User: The target is halocyanin from Halobacteria, possibly just one domain of it: MTDEVSISRRRLLATSGSVLAAGAFGGCLGGAPSEGGRSGLPSKVEVTMTSRPTPKFEPRLTHVAVGGTVVWTLESGDHDSTAYHPDTYGPNRIPPDAEPWASETMSAVGETFEWTFDTPGVYDYVDTQAVCTAHEQIGNVGRIVVGNPELDPDAQPALRPPQSELPRIARTRLEELNEQTHSLLSDEATTSTEEP
The starting minibinder is: DDLPFTEEEVVRQLTHFVDLLIDQTEEDVTFDELVDDVDQYMDAMANNPKYSERQREILRERLRRSRPRIIERLRERFEERQQ

Modelled complex:
């Protein structure tokens, strides 16, 4: 009578379990398929778009793996997701080699837009809706960090101070995002080696 | 009209913006700075690349006609906050 061998040792969890990484079941699909084992970078994340109590992307800051996909889902109001780039809207705040995106306006609850990010870096985007509410002017901006880029404003336009042509509240939000990005990338680089 | 929204919708949009702007702006922001925020928003609407140039021309004129009412709303809300 011994709980034996098979369960404890295998920890096969690891394997099958790894299949069971299976944690995959609920945890992965719970909206953040994070693994936690290594960098914790998911390959797919959801950002919701809502007008309550104010227009916002939730979360405003996301961190995804290289090759990861961000899915924007409409919860209320009218919104879009548009990269800060001269070919789409406003000044350039995405990596130099990255392709900019601009969604259509989303108005039906549950409507989605998604984009896959193959170039590592820091990407700023904005909700350009101007008819129902001035979303950029009220600070409805967001950021996606792809991979673990160097914290280098010369390589990452989004890490520079916000351009003075941007609305005052949007500039404040982007400065907050710069602060959060420094914390995100500095902390992650140093803390995740320990968990056996 | 060629725009997706009417002049009434422009006025409602700008009025709602003024109300949100006042609610989200701290007490040390001056009235002139808030006027600059309103004008920056109007410029952003009039230059949004998602609209055609014809649509933007129509919108500039609607914005110009609406501006006096919007600035008066801003002043009213600003003064209420000061009291």
């Amino acid at each position: 009578m011994t709980d034996e061998v098979s369960i404890s040792r295998r920890r096969l969890l690891a394997t099958s379990g790894s299949v069971l990484a299976a944690g995959a079941f609920g945890g992965c699909l719970g909206g953040a398929p994070s693994e936690g084992g290594r960098s914790g970078l998911p390959s797919k994340v959801e950002v919701t778009m809502t007008s309550r109590p104010t227009p916002k992307f939730e979360p405003r800051l996301t961190h995804v793996a290289v090759g990861g996909t961000v899915v924007w889902t409409l919860e209320s109001g009218d919104h879009d997701s548009t990269a800060y780039h001269p070919d789409t809207y406003g000044p350039n705040r995405i990596p130099p080699d990255a392709e900019p995106w601009a969604s259509e306006t989303m108005s039906a609850v549950g409507e989605t837009f998604e984009w896959t990010f193959d170039t590592p870096g820091v990407y700023d985007y904005v909700d350009t809706q101007a008819v129902c509410t001035a979303h950029e002017q009220i600070g409805n901006v967001g950021r996606i960090v792809v991979g673990n880029p160097e914290l280098d404003p010369d390589a990452q336009p989004a890490l520079r101070p916000p351009q003075s042509e941007l609305p005052r509240i949007a500039r404040t939000r982007l400065e907050e995002l710069n602060e959060q990005t420094h914390s995100l990338l500095s902390d992650e680089a140093t803390t995740s080696t320990e968990e056996p | 009209d060629d725009l997706p929204f009417t002049e009434e919708e422009v006025v409602r949009q700008l009025t709602h913006f003024v109300d949100l702007l006042i609610d989200q702006t701290e007490e040390d922001v001056t009235f002139d700075e808030l006027v600059d925020d309103v004008d920056q928003y109007m410029d952003a609407m009039a230059n949004n690349p998602k609209y055609s140039e014809r649509q933007r021309e129509i919108l500039r004129e609607r914005l110009r006609r609406s501006r006096p009412r919007i600035i008066e709303r801003l002043r009213e809300r600003f003064e209420e906050r000061q009291q």
All structures here are modeled, so every effect on binding is a prediction rather than a measurement.

For the first step, is this binder improved by K50Q?

Reply: It appears not; predicted binding hardly changes. The binder's Lys50 sits in a loop and only grazes target Gln129, while glutamine there grazes target Val131. Neither makes a substantial contact, which may be why the charge matters so little. The starting design remains the template, the best so far and the base for the next step.

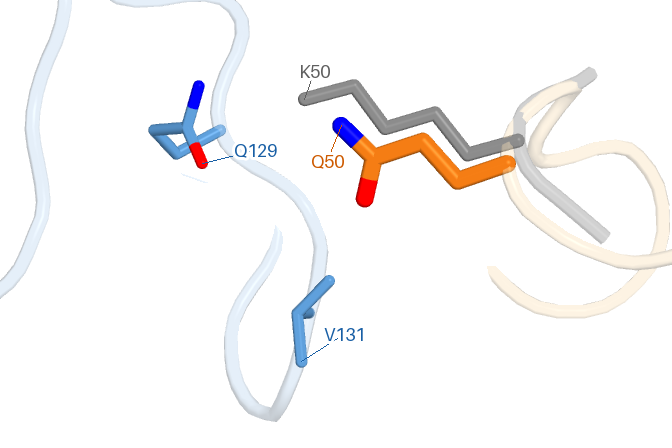
K50Q near target Gln129 and Val131, with the old binder laid onto the new pose, the old side chain gray, the new one orange and target residues blue. These views use one predicted model apiece and draw its polar contacts as dashes; the text counts only contacts that most of the models share.

User: How does Q24V fare against the template?

Reply: It fares better in the predictions. Gln24, in the binder's first helix, only brushes target Thr54, Ile138 and Arg173. Valine settles against Thr54 and Ile138, and its backbone hydrogen-bonds to Arg173. The binder's Leu20 also gains contact with target Thr133. A compact, nonpolar side chain probably suits the isoleucine and the threonine's methyl group better than a flexible amide does. Q24V joins the template.

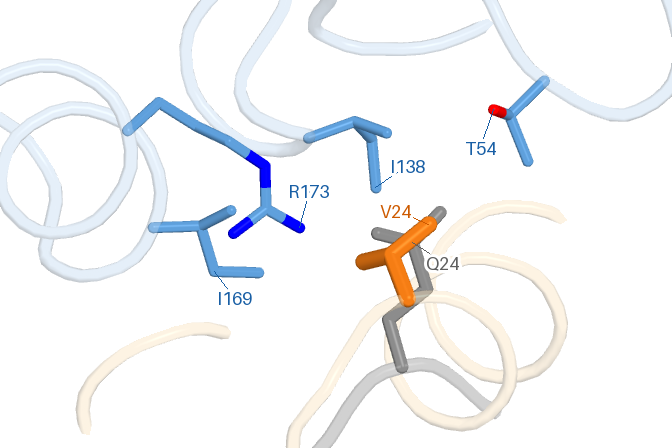
Q24V with target Thr54, Ile138, Ile169 and Arg173.

User: I need a binder at least as good as the template. Does D37S with A44V clear that bar?

Reply: No, it is predicted to fall far short. In the binder's second helix, Asp37 forms a salt bridge with target Arg168, and Ala44 lightly touches target Gln137. The variant cannot be placed reliably on the target, so there are no new contacts to read. Losing the charge pair is a plausible cause, but this step cannot separate the two substitutions. Neither is kept.

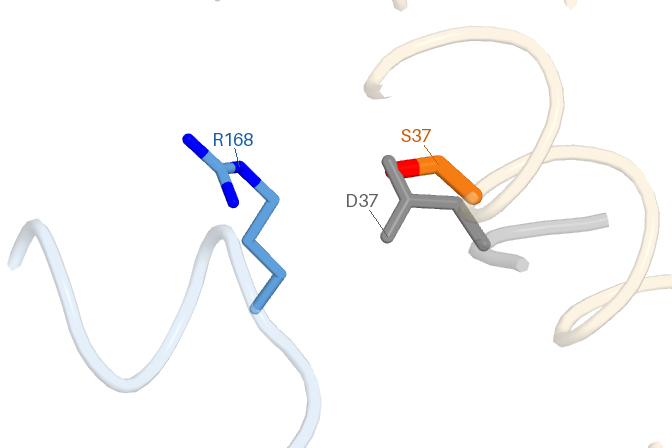
D37S with target Arg168.

User: After M45L, does binding to the target go down?

Reply: No, it is expected to stay level. Met45, in the binder's second helix, has no consistent contact, and leucine only just reaches target Ala130. Elsewhere, the binder's Gln13 loses its hydrogen bond to the backbone of target Val131, and Leu20 loses contact with target Thr133, at no evident net cost. The template keeps Met45.

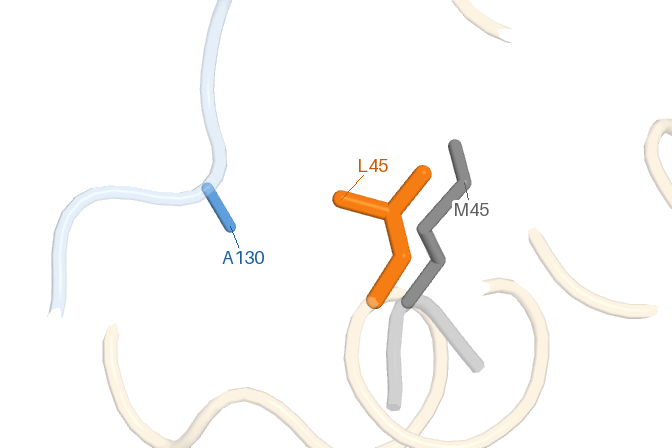
M45L with target Ala130.

User: Any binding penalty from L20E?

Reply: Yes, a predicted penalty. Leu20, in the binder's first helix, rests against target Thr133 and Ile138. Glutamate retains only Ile138, and the binder's Gln13 again loses its hydrogen bond. A carboxylate probably pays to shed water beside this largely nonpolar patch, with no salt bridge in return. Leu20 stays.

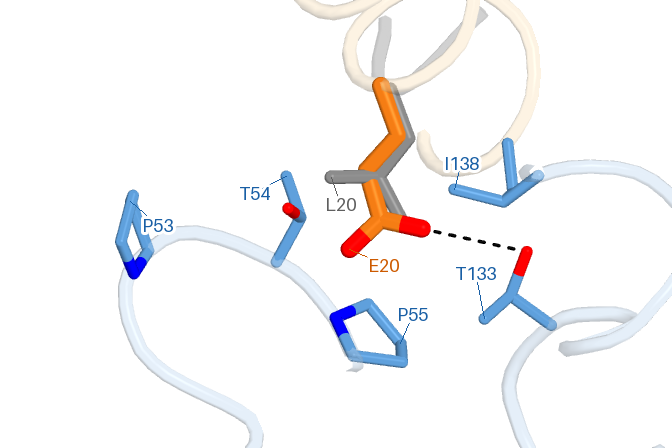
L20E with target Pro53, Thr54, Pro55, Thr133 and Ile138.

User: Does D37F help or hurt?

Reply: It hurts badly, by the predictions. The binder's Asp37 both leans on target Arg168 and pairs with its charge, whereas the phenylalanine variant finds no dependable binding position. This substitution comes alone, so it shows that position 37 is sensitive. Both the missing charge and the ring's bulk could contribute. It is dropped.

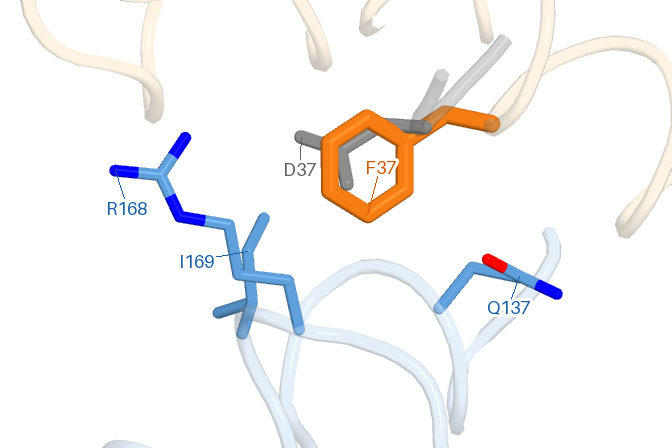
D37F with target Gln137, Arg168 and Ile169.

User: Is the binder improved by D23L together with K50Q?

Reply: It appears so; predicted binding strengthens. Asp23, in the binder's first helix, makes no lasting contact, but leucine reaches target Thr54, plausibly extending the nonpolar surface beside the binder's Val24. Position 50 stays off the target with either side chain. Since K50Q alone was neutral on the starting design, D23L is the likelier source of the gain. Both enter the template.

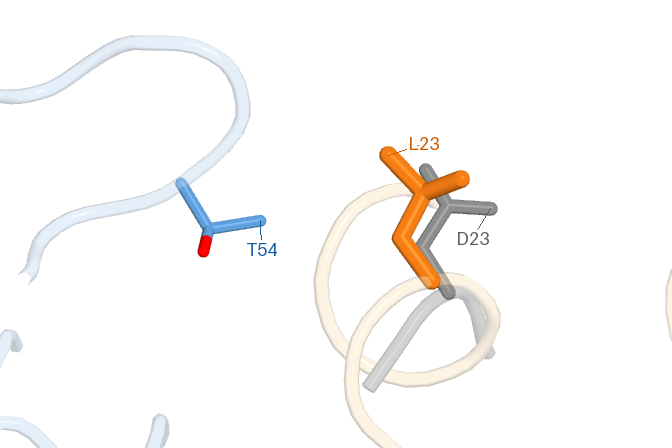
D23L with target Thr54.

User: Briefly, how does E26P with L63A compare with the template?

Reply: It fares worse in the modeling. The binder's loop residue Glu26 forms a salt bridge with target Arg173, though it also lies near the like-charged target Glu176. Proline holds no contact there. Position 63, in the binder's third helix, is off the interface before and after. The lost bridge may be responsible, but proline also restricts the backbone, and shrinking Leu63 could loosen the binder's own fold. Neither substitution is kept.

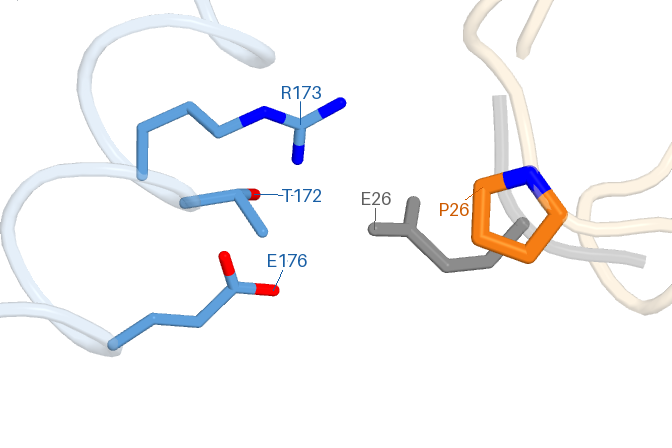
E26P with target Thr172, Arg173 and Glu176.

User: Is the Q13A variant at least as good as the template?

Reply: Yes, it is predicted to roughly match it. Gln13, in the binder's first helix, hydrogen-bonds to the backbone of target Val131, and alanine loses touch with the target. That bond seems to add little, perhaps because water can satisfy the same groups. With nothing gained, Gln13 stays.

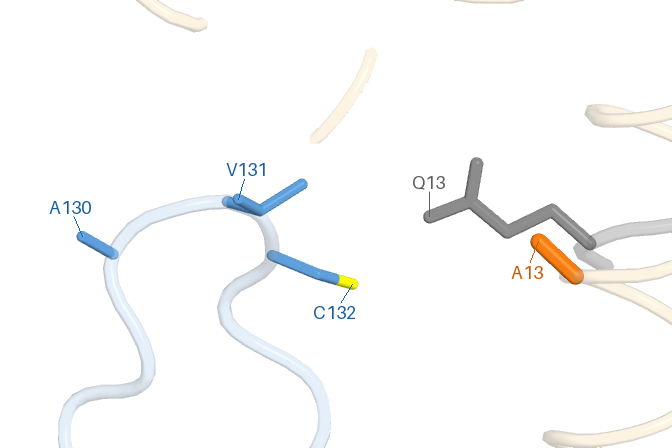
Q13A with target Ala130, Val131 and Cys132.

User: After E26P and D37L together, does binding drop?

Reply: Yes, it is predicted to drop sharply. The binder's Glu26 and Asp37 give up their salt bridges to target Arg173 and Arg168. Instead, proline lies against target Thr172 and leucine against target Ile169, while the binder's Tyr41 loses contact with target Gln137.

The binder's Asp28 and Glu33 now pair with Arg168, yet this does not rescue the variant. That suggests an acid's placement matters as well as its charge, although the blame cannot be divided between the substitutions. The template is unchanged.

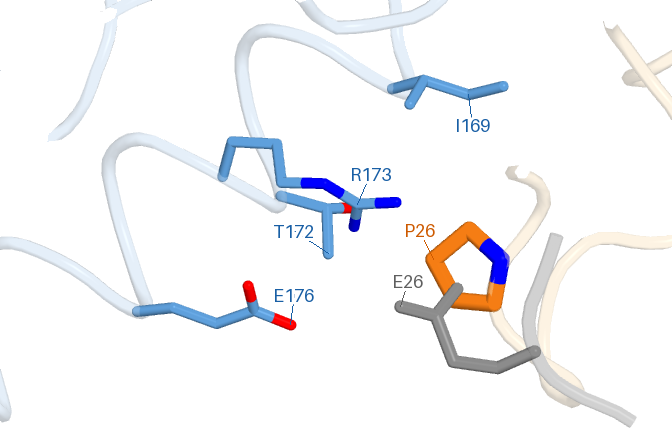
E26P with target Ile169, Thr172, Arg173 and Glu176.

User: Is there a binding penalty from V29P?

Reply: None is predicted, and no bonus either. The binder's loop residue Val29 rests on target Arg168, which proline only skims. The binder's Glu33 gains contact with that arginine, while Glu26 loses its bridge to target Arg173. These shifts may offset each other, or that bridge may simply be dispensable. Val29 stays.

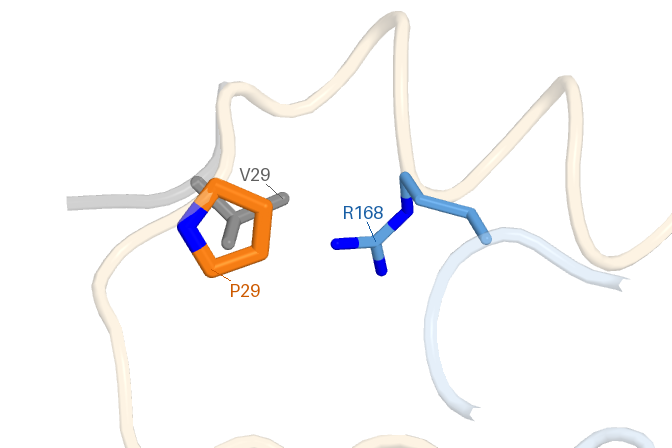
V29P with target Arg168.

User: Does D37K help or hurt?

Reply: It is predicted to hurt severely. Lysine puts a positive charge where the binder's aspartate paired with target Arg168, and no trustworthy bound arrangement emerges. Repulsion is plausible, but variants with serine, phenylalanine or leucine here also fare very poorly. Their shared feature is the loss of the short acidic side chain, so Asp37 remains.

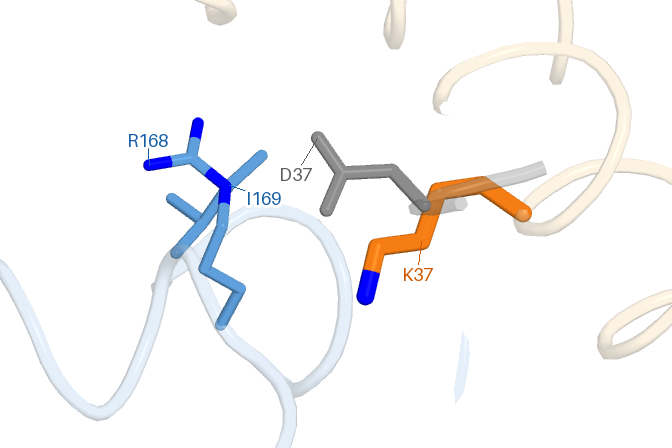
D37K with target Arg168 and Ile169.

User: Do L21Y and T25V together improve the binder?

Reply: It appears not; predicted binding worsens. Leu21, in the binder's first helix, brushes target Ile169, while tyrosine presses against both Ile138 and Ile169. In the following loop, Thr25 skims target Arg168 and Ile169, and valine skims only Arg168. The binder's Leu23 also loses contact with target Thr54. The larger ring may displace the helix, or the threonine's hydroxyl may be missed. Both substitutions are set aside.

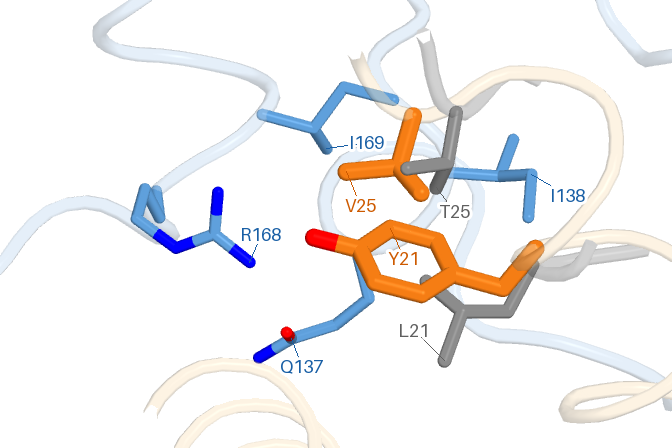
L21Y and T25V with target Gln137, Ile138, Arg168 and Ile169.

User: In short, how does F17W with L21M fare against the template?

Reply: It is predicted to fare worse. At position 17 in the binder's first helix, tryptophan covers target Gln137 and Ile138, as phenylalanine does. Met21 lightly touches target Ile138 and Ile169, where leucine touched only Ile169, and the binder's Thr25 gains a hydrogen bond to target Arg168. These contacts do not explain the decline. Phe17 and Leu21 stay.

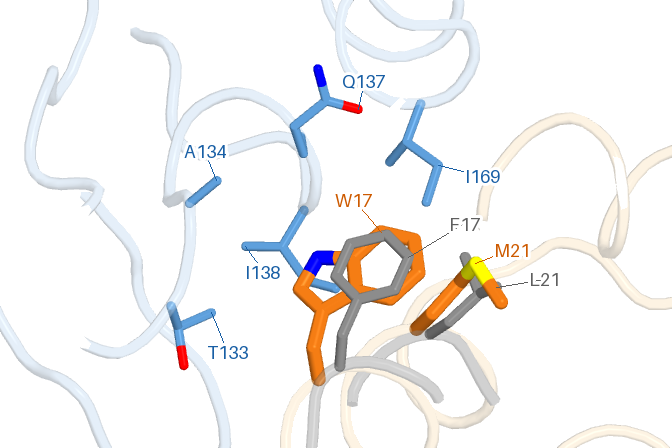
F17W and L21M with target Thr133, Ala134, Gln137, Ile138 and Ile169.

User: Does A44I meet the bar set by the template?

Reply: Yes, and it is predicted to surpass it. Ala44, in the binder's second helix, hardly reaches target Gln137, while isoleucine sits against target Ala134. The binder's Gln40 and the backbone of Asp37 gain hydrogen bonds to Gln137, and Thr25 gains one to target Arg168, although Tyr41 loses contact with Gln137.

The larger nonpolar side chain probably fills space beside the small alanine and helps seat the helix. This also points toward D37S as the trouble in its earlier pairing with A44V, though valine is untested alone. A44I joins the template.

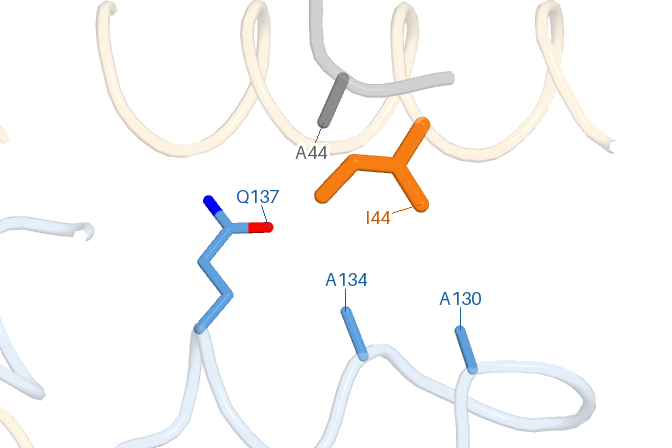
A44I with target Ala130, Ala134 and Gln137.

User: Does binding go down after Q13M?

Reply: No, it stays level in the predictions. In this template the binder's Gln13 only grazes target Val131 and Cys132, and methionine does the same. Together with the alanine result, this suggests that the position contributes little. The template keeps glutamine.

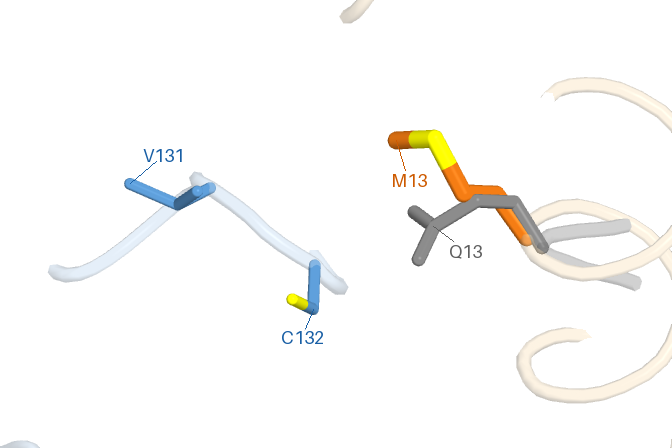
Q13M with target Val131 and Cys132.

User: Any binding penalty from N48L?

Reply: None; the prediction is a bonus. Asn48, in the loop after the binder's second helix, has no stable contact, while leucine nestles against target Ala130. It likely covers the alanine's methyl group and extends the nonpolar contact made by the binder's Ile44. N48L is carried forward.

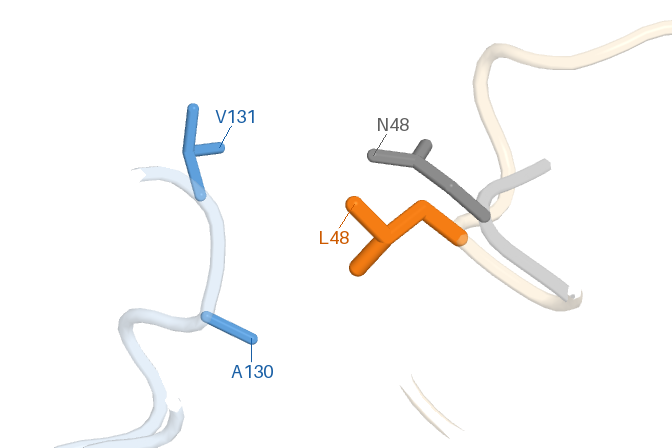
N48L with target Ala130 and Val131.

User: Which design comes out best, and what does this target want from a binder?

Reply: The best design carries D23L, Q24V, A44I, N48L and K50Q, and is predicted to bind far better than the start, with a confidently modeled interface.

Its sequence is: DDLPFTEEEVVRQLTHFVDLLILVTEEDVTFDELVDDVDQYMDIMANLPQYSERQREILRERLRRSRPRIIERLRERFEERQQ

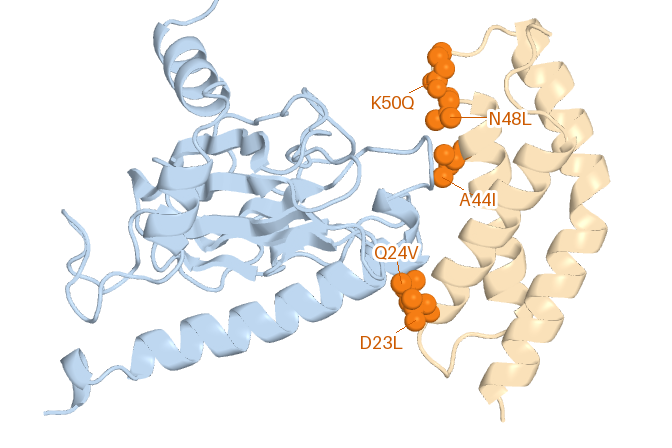
The whole final complex, with the target pale blue, the binder pale orange and side chains that differ from the start as orange spheres.

The predictions favor nonpolar side chains along both contacting helices. On the binder's first helix, Phe17, Leu20 and Val24 gather around target Ile138, and Leu20, Leu23 and Val24 cover target Thr54. On the second helix and its following loop, Tyr41 and Ile44 meet target Ala134, and Leu48 meets target Ala130. Each predicted gain includes an aliphatic side chain placed where a polar or small one made little contact.

They also strongly favor aspartate at binder position 37, facing target Arg168. The binder's Thr25, Glu26 and Val29 surround that same arginine, Glu26 also pairs with target Arg173, and Gln40 hydrogen-bonds to target Gln137, though the separate value of these contacts is less certain. Positions 13, 29, 45 and 50 tolerate the substitutions tried.

Above all, the predictions argue against replacing Asp37, and also against an acid at position 20. Larger aromatics at 17 or 21 and proline at 26 deserve caution, though each fares worse only in combination with another substitution.